# Side-chain edits in a minibinder against a putative bacterial restriction endonuclease domain

The starting design, an 81-residue minibinder, was modelled against a bacterial protein containing a putative restriction endonuclease domain.

Target: MSDSLVLPAPGMATYADVEALPERYVGELIDGTLYAQARPASPHARAASQIGGHLLVAFDGPGGVEGGPPGGWWILDEPELHFGADVLVPDIAGWRRDRMPRLAAKPWFSEAPDWLCEVASPATCRLDRGLKLGRYHKAGVGHVWLVEPLSRRIEVFRRSDEGWVLVAHHFDDDVVGIEPFERLPLTLADLWLDLEPVQEA

Starting design: MKKKFKFKGKEYEIEVDGDSIYFTADADIVSDNPKEFAKEFKKAFEEEEGIKVEPVAILDEKEKQFYFILYNKDKPIRIKE

The two are predicted to dock like this:
Amino acid sequence: MSDSLVLPAPGMATYADVEALPERYVGELIDGTLYAQARPASPHARAASQIGGHLLVAFDGPGGVEGGPPGGWWILDEPELHFGADVLVPDIAGWRRDRMPRLAAKPWFSEAPDWLCEVASPATCRLDRGLKLGRYHKAGVGHVWLVEPLSRRIEVFRRSDEGWVLVAHHFDDDVVGIEPFERLPLTLADLWLDLEPVQEA
Amino acid sequence: MKKKFKFKGKEYEIEVDGDSIYFTADADIVSDNPKEFAKEFKKAFEEEEGIKVEPVAILDEKEKQFYFILYNKDKPIRIKE
């Protein structure tokens, strides 16, 4: 007997349903609707790992040493965020240490990140741009990066009172400092794979 | 998929992609209150199309345009492979 994934009806899910998902899925809960995302392919995994690694080295530390890394942040991989009954899991998120002086051991965070990054796949792109951006805004997230590895693109959103401001697009092989991490020039070429389509007859 | 939608005497080109609906409006057409514009567009769209949507507004400063994304709440895509 195969194990088919069966989700509660839209609006009828709870956190218990998130916890019950098979390990191969990441669950998100928005207005009682459970969304299940399978493990991403290598283009997503590469981009997320490279972004997280570069930011962690530069920003996840105390800072304040002349000539040393800027520091001043906590940078976490796939933190589970609870905003009321909603449960969201960005690929990467960051909190400024002057707003969160301690990183406590706990299973989730209810403090809105100051920044987060969603690495979109074709399957997740619409949810990331639509409903999740709305909920991150409501929660008070300050910046969002939306990264599309197959298009080799980063969109940068800054929170305003009326919604999001798309402040920048970055492409391909740009070398650029991206808010709120302007002090670290990122070499975007490091984020992508050289993909060659499989041709079948 | 692209199609046209009339709202307050103006025709908008909208793109439908799965459970998301996109359109743009020049910043000078959107009032001082983009939330109210989105609310009114949402109401008109739901009445015409018979579905419920959740709007998100994004200001593109470079292009001086608002993007609006209307997320379809009735038929969400819930399992992503």

The binder's fourth strand paired with the target strand bearing Trp164 and Leu166, while its fifth lay against the target helix around Arg129. Its C-terminal tail ran along target Ala36 to Ala38 and reached the target's N-terminal loop. All structures and binding outcomes here were computed, not measured. Each variant was built on and compared with the baseline, the best design up to that point, and its edits were dropped unless stated otherwise.

## 1. Ile58Ala + Arg78Pro

Carrying Ile58Ala + Arg78Pro, the binder was predicted to bind far worse than the baseline. Ile58 had rested on target Phe157, and Arg78 had hydrogen-bonded to the backbone of target Pro8 and Ala36. No reliable pose emerged, but alanine offers less hydrophobic surface and proline cannot donate a backbone hydrogen bond, so either edit could have contributed.

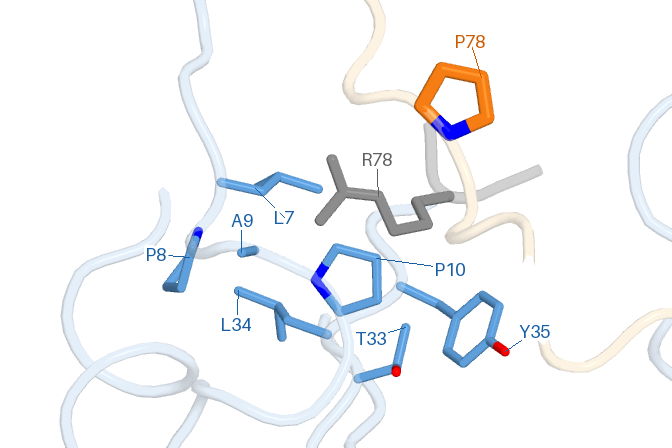
Arg78Pro laid onto the earlier pose near target Pro8, Pro10 and Tyr35, with the old side chain gray, the new one orange and target residues blue. The close-ups each come from a single predicted structure, whose polar contacts are dashed; some don't hold up in repeat predictions, and the text doesn't count them.

## 2. Asp17Ser + Glu61Leu + Arg78Asp

Following Asp17Ser + Glu61Leu + Arg78Asp, modelled binding was much weaker. Asp17 had formed a salt bridge with target Arg126, and Glu61 had touched target Val165. The variant could not be placed with confidence; aspartate was perhaps too short to replace Arg78 against target Leu7, Pro10, Thr33 and Tyr35.

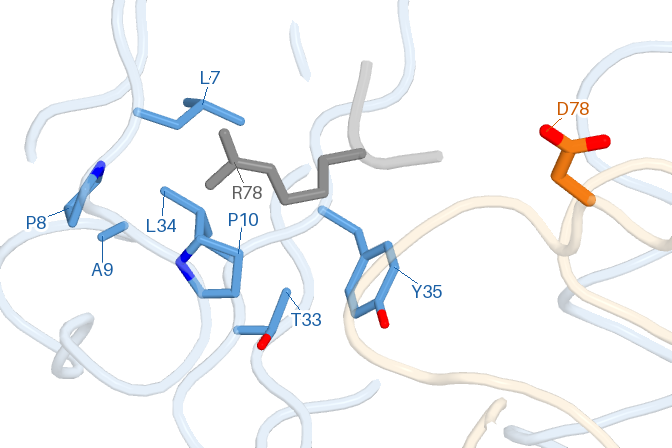
Arg78Asp laid onto the earlier pose beside target Leu7, Pro10, Thr33 and Tyr35.

## 3. Asp19Phe + Ser20Thr + Ile69Met

As a result of Asp19Phe + Ser20Thr + Ile69Met, predicted affinity fell sharply. Asp19 and Ser20 had only grazed target Arg126, while Ile69, in the fifth strand, had leaned on target Arg129. With no dependable pose, the cause remained open, although phenylalanine removed a negative charge near these arginines.

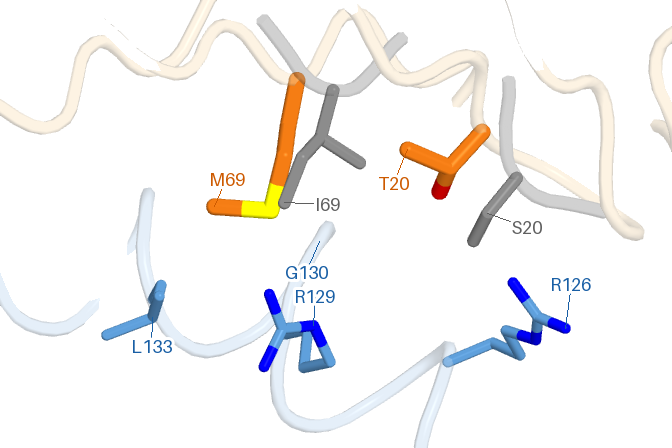
Ile69Met and Ser20Thr with target Arg126, Arg129, Gly130 and Leu133.

## 4. Asp17Glu + Ser20Leu + Ala57Val

The computed effect of Asp17Glu + Ser20Leu + Ala57Val on binding was positive. Glu17 gave up the salt bridge to target Arg126, but Leu20, in the third strand, now lay against that arginine. Val57 retained the backbone pairing with target Trp164, and its neighbours Val56 and Ile58 gained contact with target Leu133. Added hydrophobic contact plausibly outweighed the losses, and all three edits were carried forward.

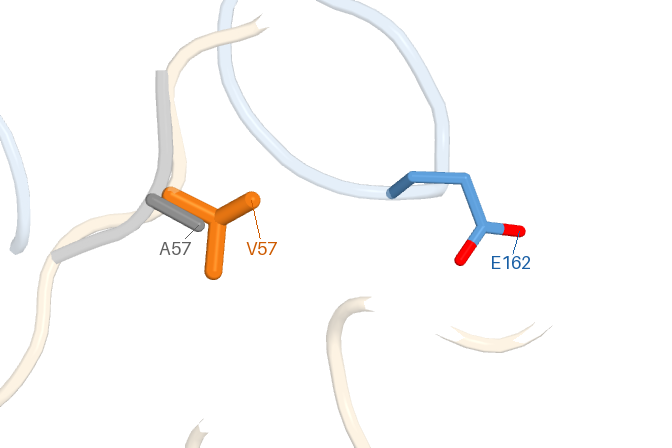
Ala57Val beside target Glu162.

## 5. Val56Ser + Val57Leu + Arg78Lys

After Val56Ser + Val57Leu + Arg78Lys, the expected affinity was much lower. Leu57 preserved the strand pairing, but Ser56 lost valine's contact with target Leu133. Lys78 touched only target Pro10 and made none of arginine's hydrogen bonds, suggesting that positive charge alone was insufficient there.

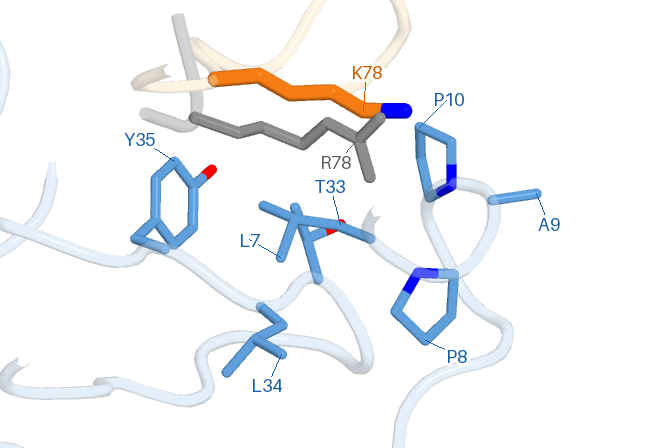
Arg78Lys near target Pro8, Pro10 and Tyr35.

## 6. Asn33Lys + Arg78Gln

Carrying Asn33Lys + Arg78Gln, the binder was predicted to bind better than the baseline. Loop residue 33 merely brushed target Glu162, before and after. Gln78 surrendered contact with target Leu7 and Tyr35 but kept the hydrogen bonds to Pro8 and Ala36 and added one to the Leu34 backbone. Its neutral amide appeared well suited to these backbone groups, although the edit was not tested alone. Both edits entered the baseline.

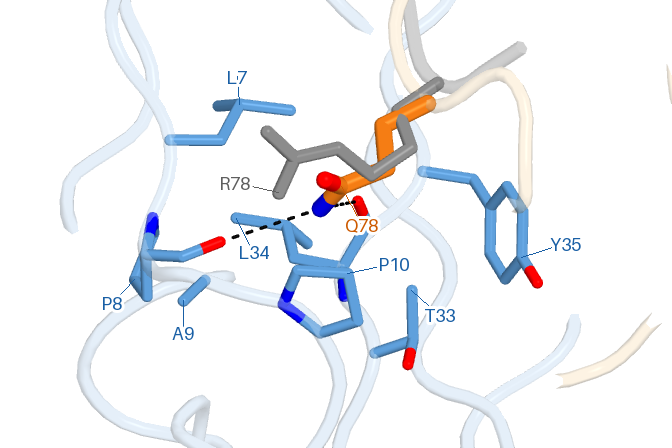
Arg78Gln among target Pro8, Pro10, Thr33 and Leu34.

## 7. Lys35Tyr + Ile69Arg

Following Lys35Tyr + Ile69Arg, modelled binding weakened greatly. In the binder's helix, Tyr35 exchanged lysine's hydrogen bond to the target Asp161 backbone for one to His137. Arg69 formed a salt bridge with target Glu155 but sat close to target Arg129. Charge repulsion, together with the lost contact between Ile58 and target Leu133, may have outweighed the new bonds.

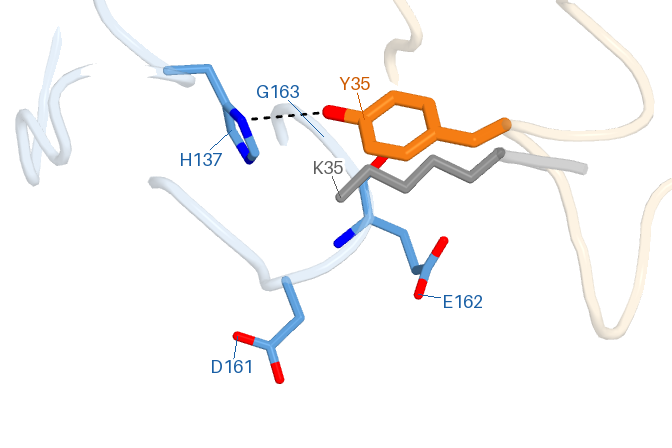
Lys35Tyr with target His137, Asp161, Glu162 and Gly163.

## 8. Leu20Gly + Val56Ser + Gln78Arg

As a result of Leu20Gly + Val56Ser + Gln78Arg, computed affinity decreased steeply. Gly20 no longer reached target Arg126, and Ser56 again missed target Leu133, while Arg78 resumed its original contacts. Binder Glu17 replaced Asp19 in a salt bridge to Arg126, which apparently did not offset the lost hydrophobic surface.

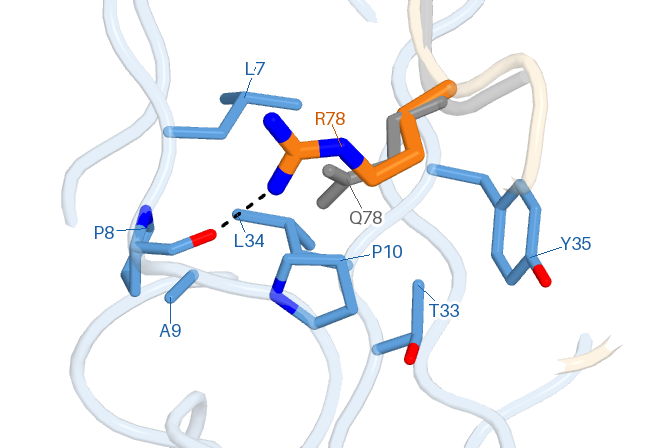
Gln78Arg near target Leu7, Pro10, Thr33 and Tyr35.

## 9. Leu20Ser + Glu63Pro + Gln78Arg

The predicted effect of Leu20Ser + Glu63Pro + Gln78Arg was strongly negative. Ser20 scarcely reached target Arg126, and Arg78 again traded the bond to target Leu34 for broader packing. The recurring removal of Leu20 pointed to its value, although Pro63, which like the glutamate made no lasting contact, might have strained its loop.

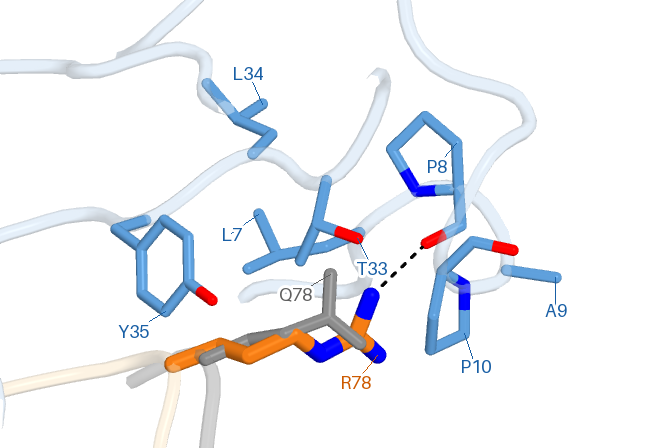
Gln78Arg beside target Pro8, Leu34 and Tyr35.

## 10. Asp32Glu + Lys35Arg + Asp60Arg

After Asp32Glu + Lys35Arg + Asp60Arg, the modelled affinity was lower. Arg35 reproduced lysine's bonds to target Asp161 and Glu162, and Glu32 lost only a marginal contact with the latter. Arg60, in the fourth strand, largely withdrew from target Leu166, and Tyr71 left target Gly130. These modest changes did not clearly explain the decline.

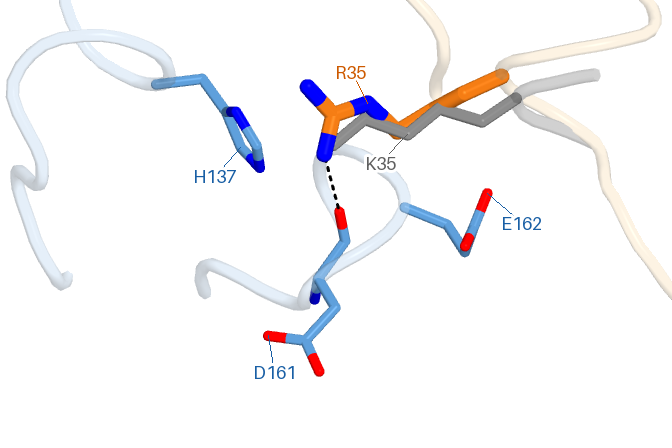
Lys35Arg with target His137, Asp161 and Glu162.

## 11. Lys35Trp + Val57Leu + Gln78Val

Carrying Lys35Trp + Val57Leu + Gln78Val, the binder was expected to bind far worse. Leu57 stayed paired with target Trp164 and reached Glu162, but Trp35 lost lysine's hydrogen bonds to that target loop. Val78, short and nonpolar, held no stable contact. Two separate polar anchors thus disappeared, probably accounting for the loss.

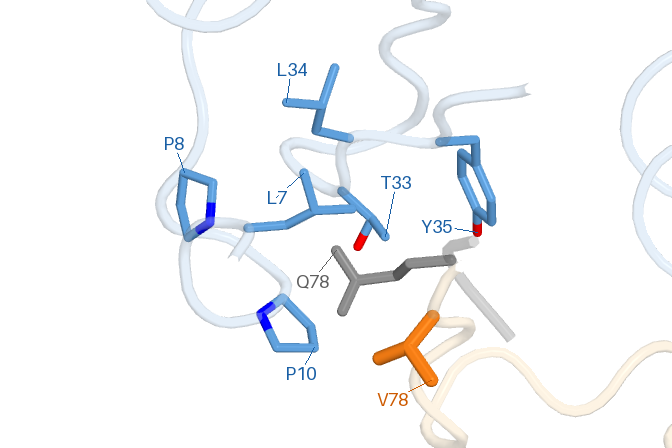
Gln78Val near target Pro8, Pro10, Thr33 and Leu34.

## 12. Pro76Arg + Gln78Glu + Ile79His

Following Pro76Arg + Gln78Glu + Ile79His, predicted binding was far weaker. Arg76 kept target Pro10 but lost Tyr35, His79 left target Leu5 and Leu7, and Glu78 disengaged. Glutamate resembles glutamine in shape but cannot donate side-chain hydrogen bonds to backbone carbonyls, which may have helped loosen the tail.

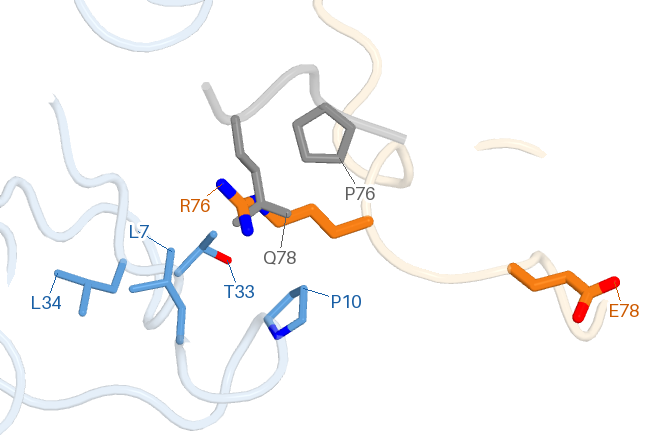
Gln78Glu and Pro76Arg near target Leu7, Pro10, Thr33 and Leu34, with the old binder laid onto the new pose.

## 13. Tyr71Trp + Ile79Trp + Lys80Glu

As a result of Tyr71Trp + Ile79Trp + Lys80Glu, modelled affinity decreased. Trp71 still met target Leu127 and Leu131, though not Gly130. Trp79 lost the target's N-terminal leucines, and Glu80 lost both the backbone pairing with target Ala36 and Ala38 and the packing around Ala123. Bulk at 79 or negative charge at 80 may have dislodged the tail's end.

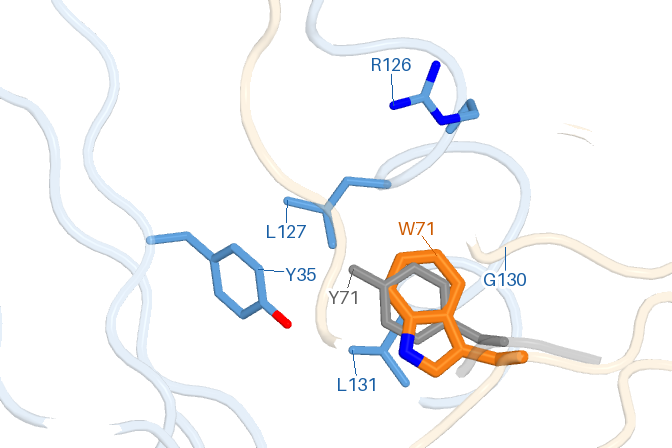
Tyr71Trp with target Tyr35, Leu127, Gly130 and Leu131.

## 14. Lys35Gly + Asp60Tyr + Ile79Phe

The computed effect of Lys35Gly + Asp60Tyr + Ile79Phe was severely negative. The original residues had contacted target Asp161 and Glu162, Leu166, and Leu5 and Leu7, respectively. The pose was too uncertain to assign a cause, although glycine removed a hydrogen-bonding side chain and tends to destabilize helices.

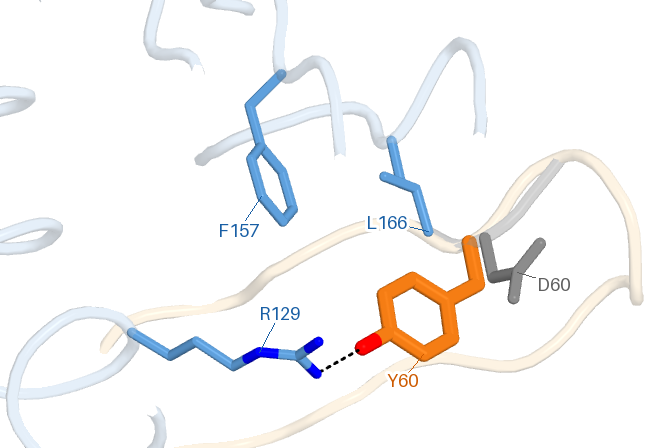
Asp60Tyr near target Arg129, Phe157 and Leu166.

## 15. Glu17Asp + Ala44Val + Gln78Arg

After Glu17Asp + Ala44Val + Gln78Arg, the predicted affinity was about the same, and the baseline stood. Asp17 restored its salt bridge to target Arg126, helix residue 44 remained outside the interface, and Arg78 recovered its starting contacts. Arginine therefore seemed acceptable at 78, implicating the accompanying edits in variants 8 and 9.

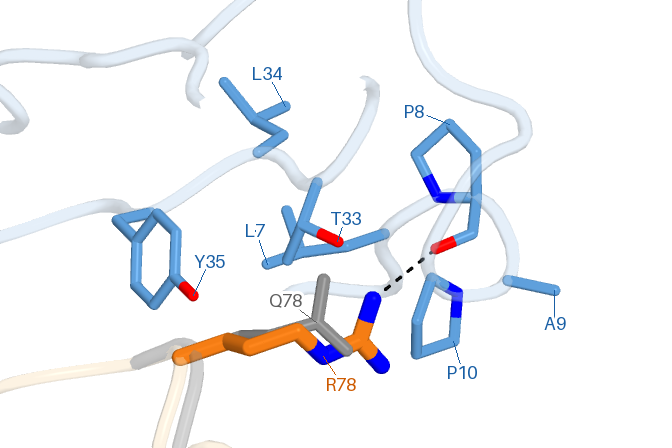
Gln78Arg alongside target Leu7, Pro8, Pro10 and Tyr35.

## 16. Glu17Ala + Ile69Leu + Ile77Val

Carrying Glu17Ala + Ile69Leu + Ile77Val, the binder was modelled as binding worse. Residues 17 and 77 stayed peripheral, but Leu69 lost isoleucine's contact with target Arg129, and both Asp19 and Leu20 let go of target Arg126. Isoleucine's branching, which suits strands, may have helped seat the sheet against the target helix.

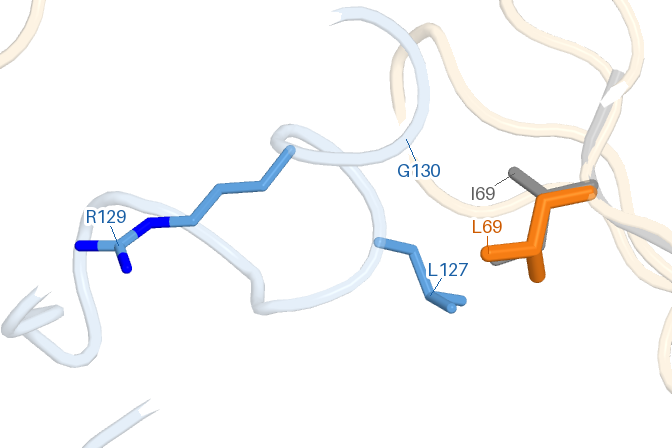
Ile69Leu with target Leu127, Arg129 and Gly130.

## 17. Val56Ala + Leu59Glu + Tyr71His

Following Val56Ala + Leu59Glu + Tyr71His, expected binding was weaker. Glu59 maintained the backbone pairing with target Trp164 and Leu166. However, Ala56 fell short of target Leu133, and His71 kept target Leu131 while losing Leu127 and Gly130. The smaller side chains probably left this hydrophobic helix face underfilled.

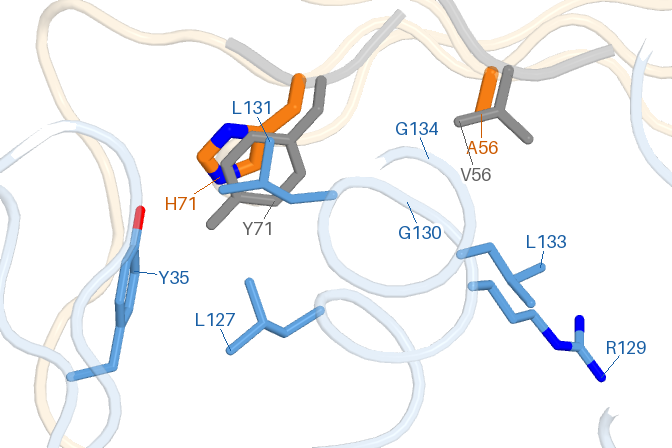
Tyr71His and Val56Ala near target Leu127, Gly130, Leu131 and Leu133.

## 18. Asp19Glu + Val56Thr + Lys80Leu

As a result of Asp19Glu + Val56Thr + Lys80Leu, predicted affinity increased. The longer Glu19 added packing to the salt bridge with target Arg126. Thr56, branched like valine, kept target Leu133 and met Gly134. Leu80 preserved lysine's backbone pairing and packing without placing a positive charge near Arg126. Each edit could have helped, and all were retained.

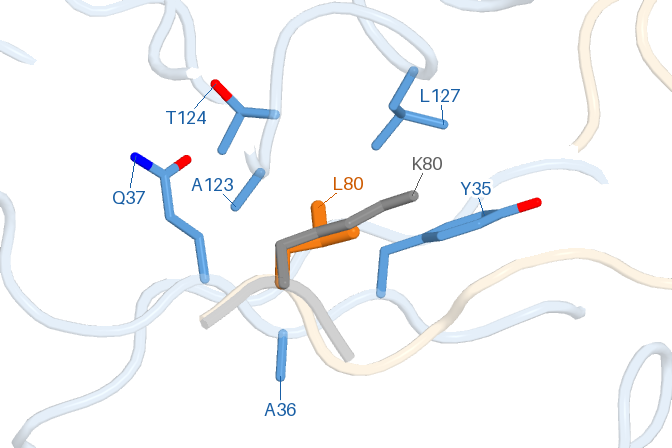
Lys80Leu among target Ala36, Gln37, Ala123, Thr124 and Leu127.

## The final design and what the target favors

Variant 18, which also carried the edits of variants 4 and 6, was the best overall. It had a confidently modelled interface and was predicted to bind far better than the starting design.

Final design: MKKKFKFKGKEYEIEVEGELIYFTADADIVSDKPKEFAKEFKKAFEEEEGIKVEPTVILDEKEKQFYFILYNKDKPIQILE

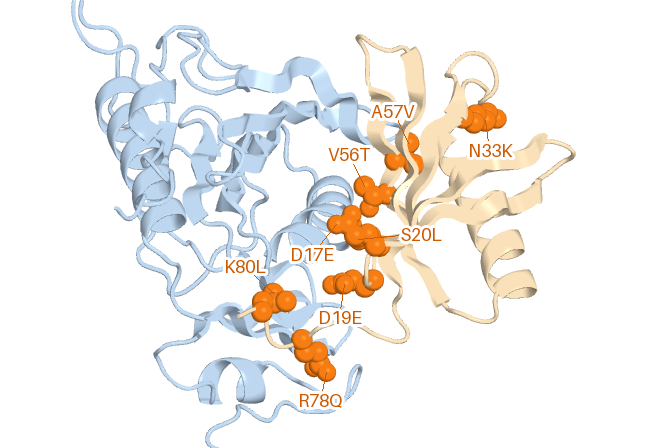
The final complex, with the target pale blue, the binder pale orange and side chains differing from the start shown as orange spheres.

Because edits came in groups, individual preferences remained inferences. The predictions favored a binder paired through its backbone at two sites: residues 57 and 59 with target Trp164 and Leu166, and residues 78 and 80 with target Ala36 and Ala38. In the tail, they favored glutamine or arginine at 78 to hydrogen-bond with the target backbone, isoleucine at 79 against target Leu5 and Leu7, and uncharged leucine at 80.

Along the target helix, the preferred binder residues were an acid at 19 and leucine at 20 beside Arg126, valine or threonine at 56 and isoleucine at 58 against Leu133, isoleucine at 69 on Arg129, and tyrosine at 71 over Leu127 and Leu131. Binder Lys35 suited the target's acidic Asp161–Glu162 loop.

The predictions argued against small residues at 20 or 56, aromatics or glycine at 35, aromatic rings at 79, acids at 78 or 80, proline, valine or lysine at 78, and added positive charge beside target Arg129.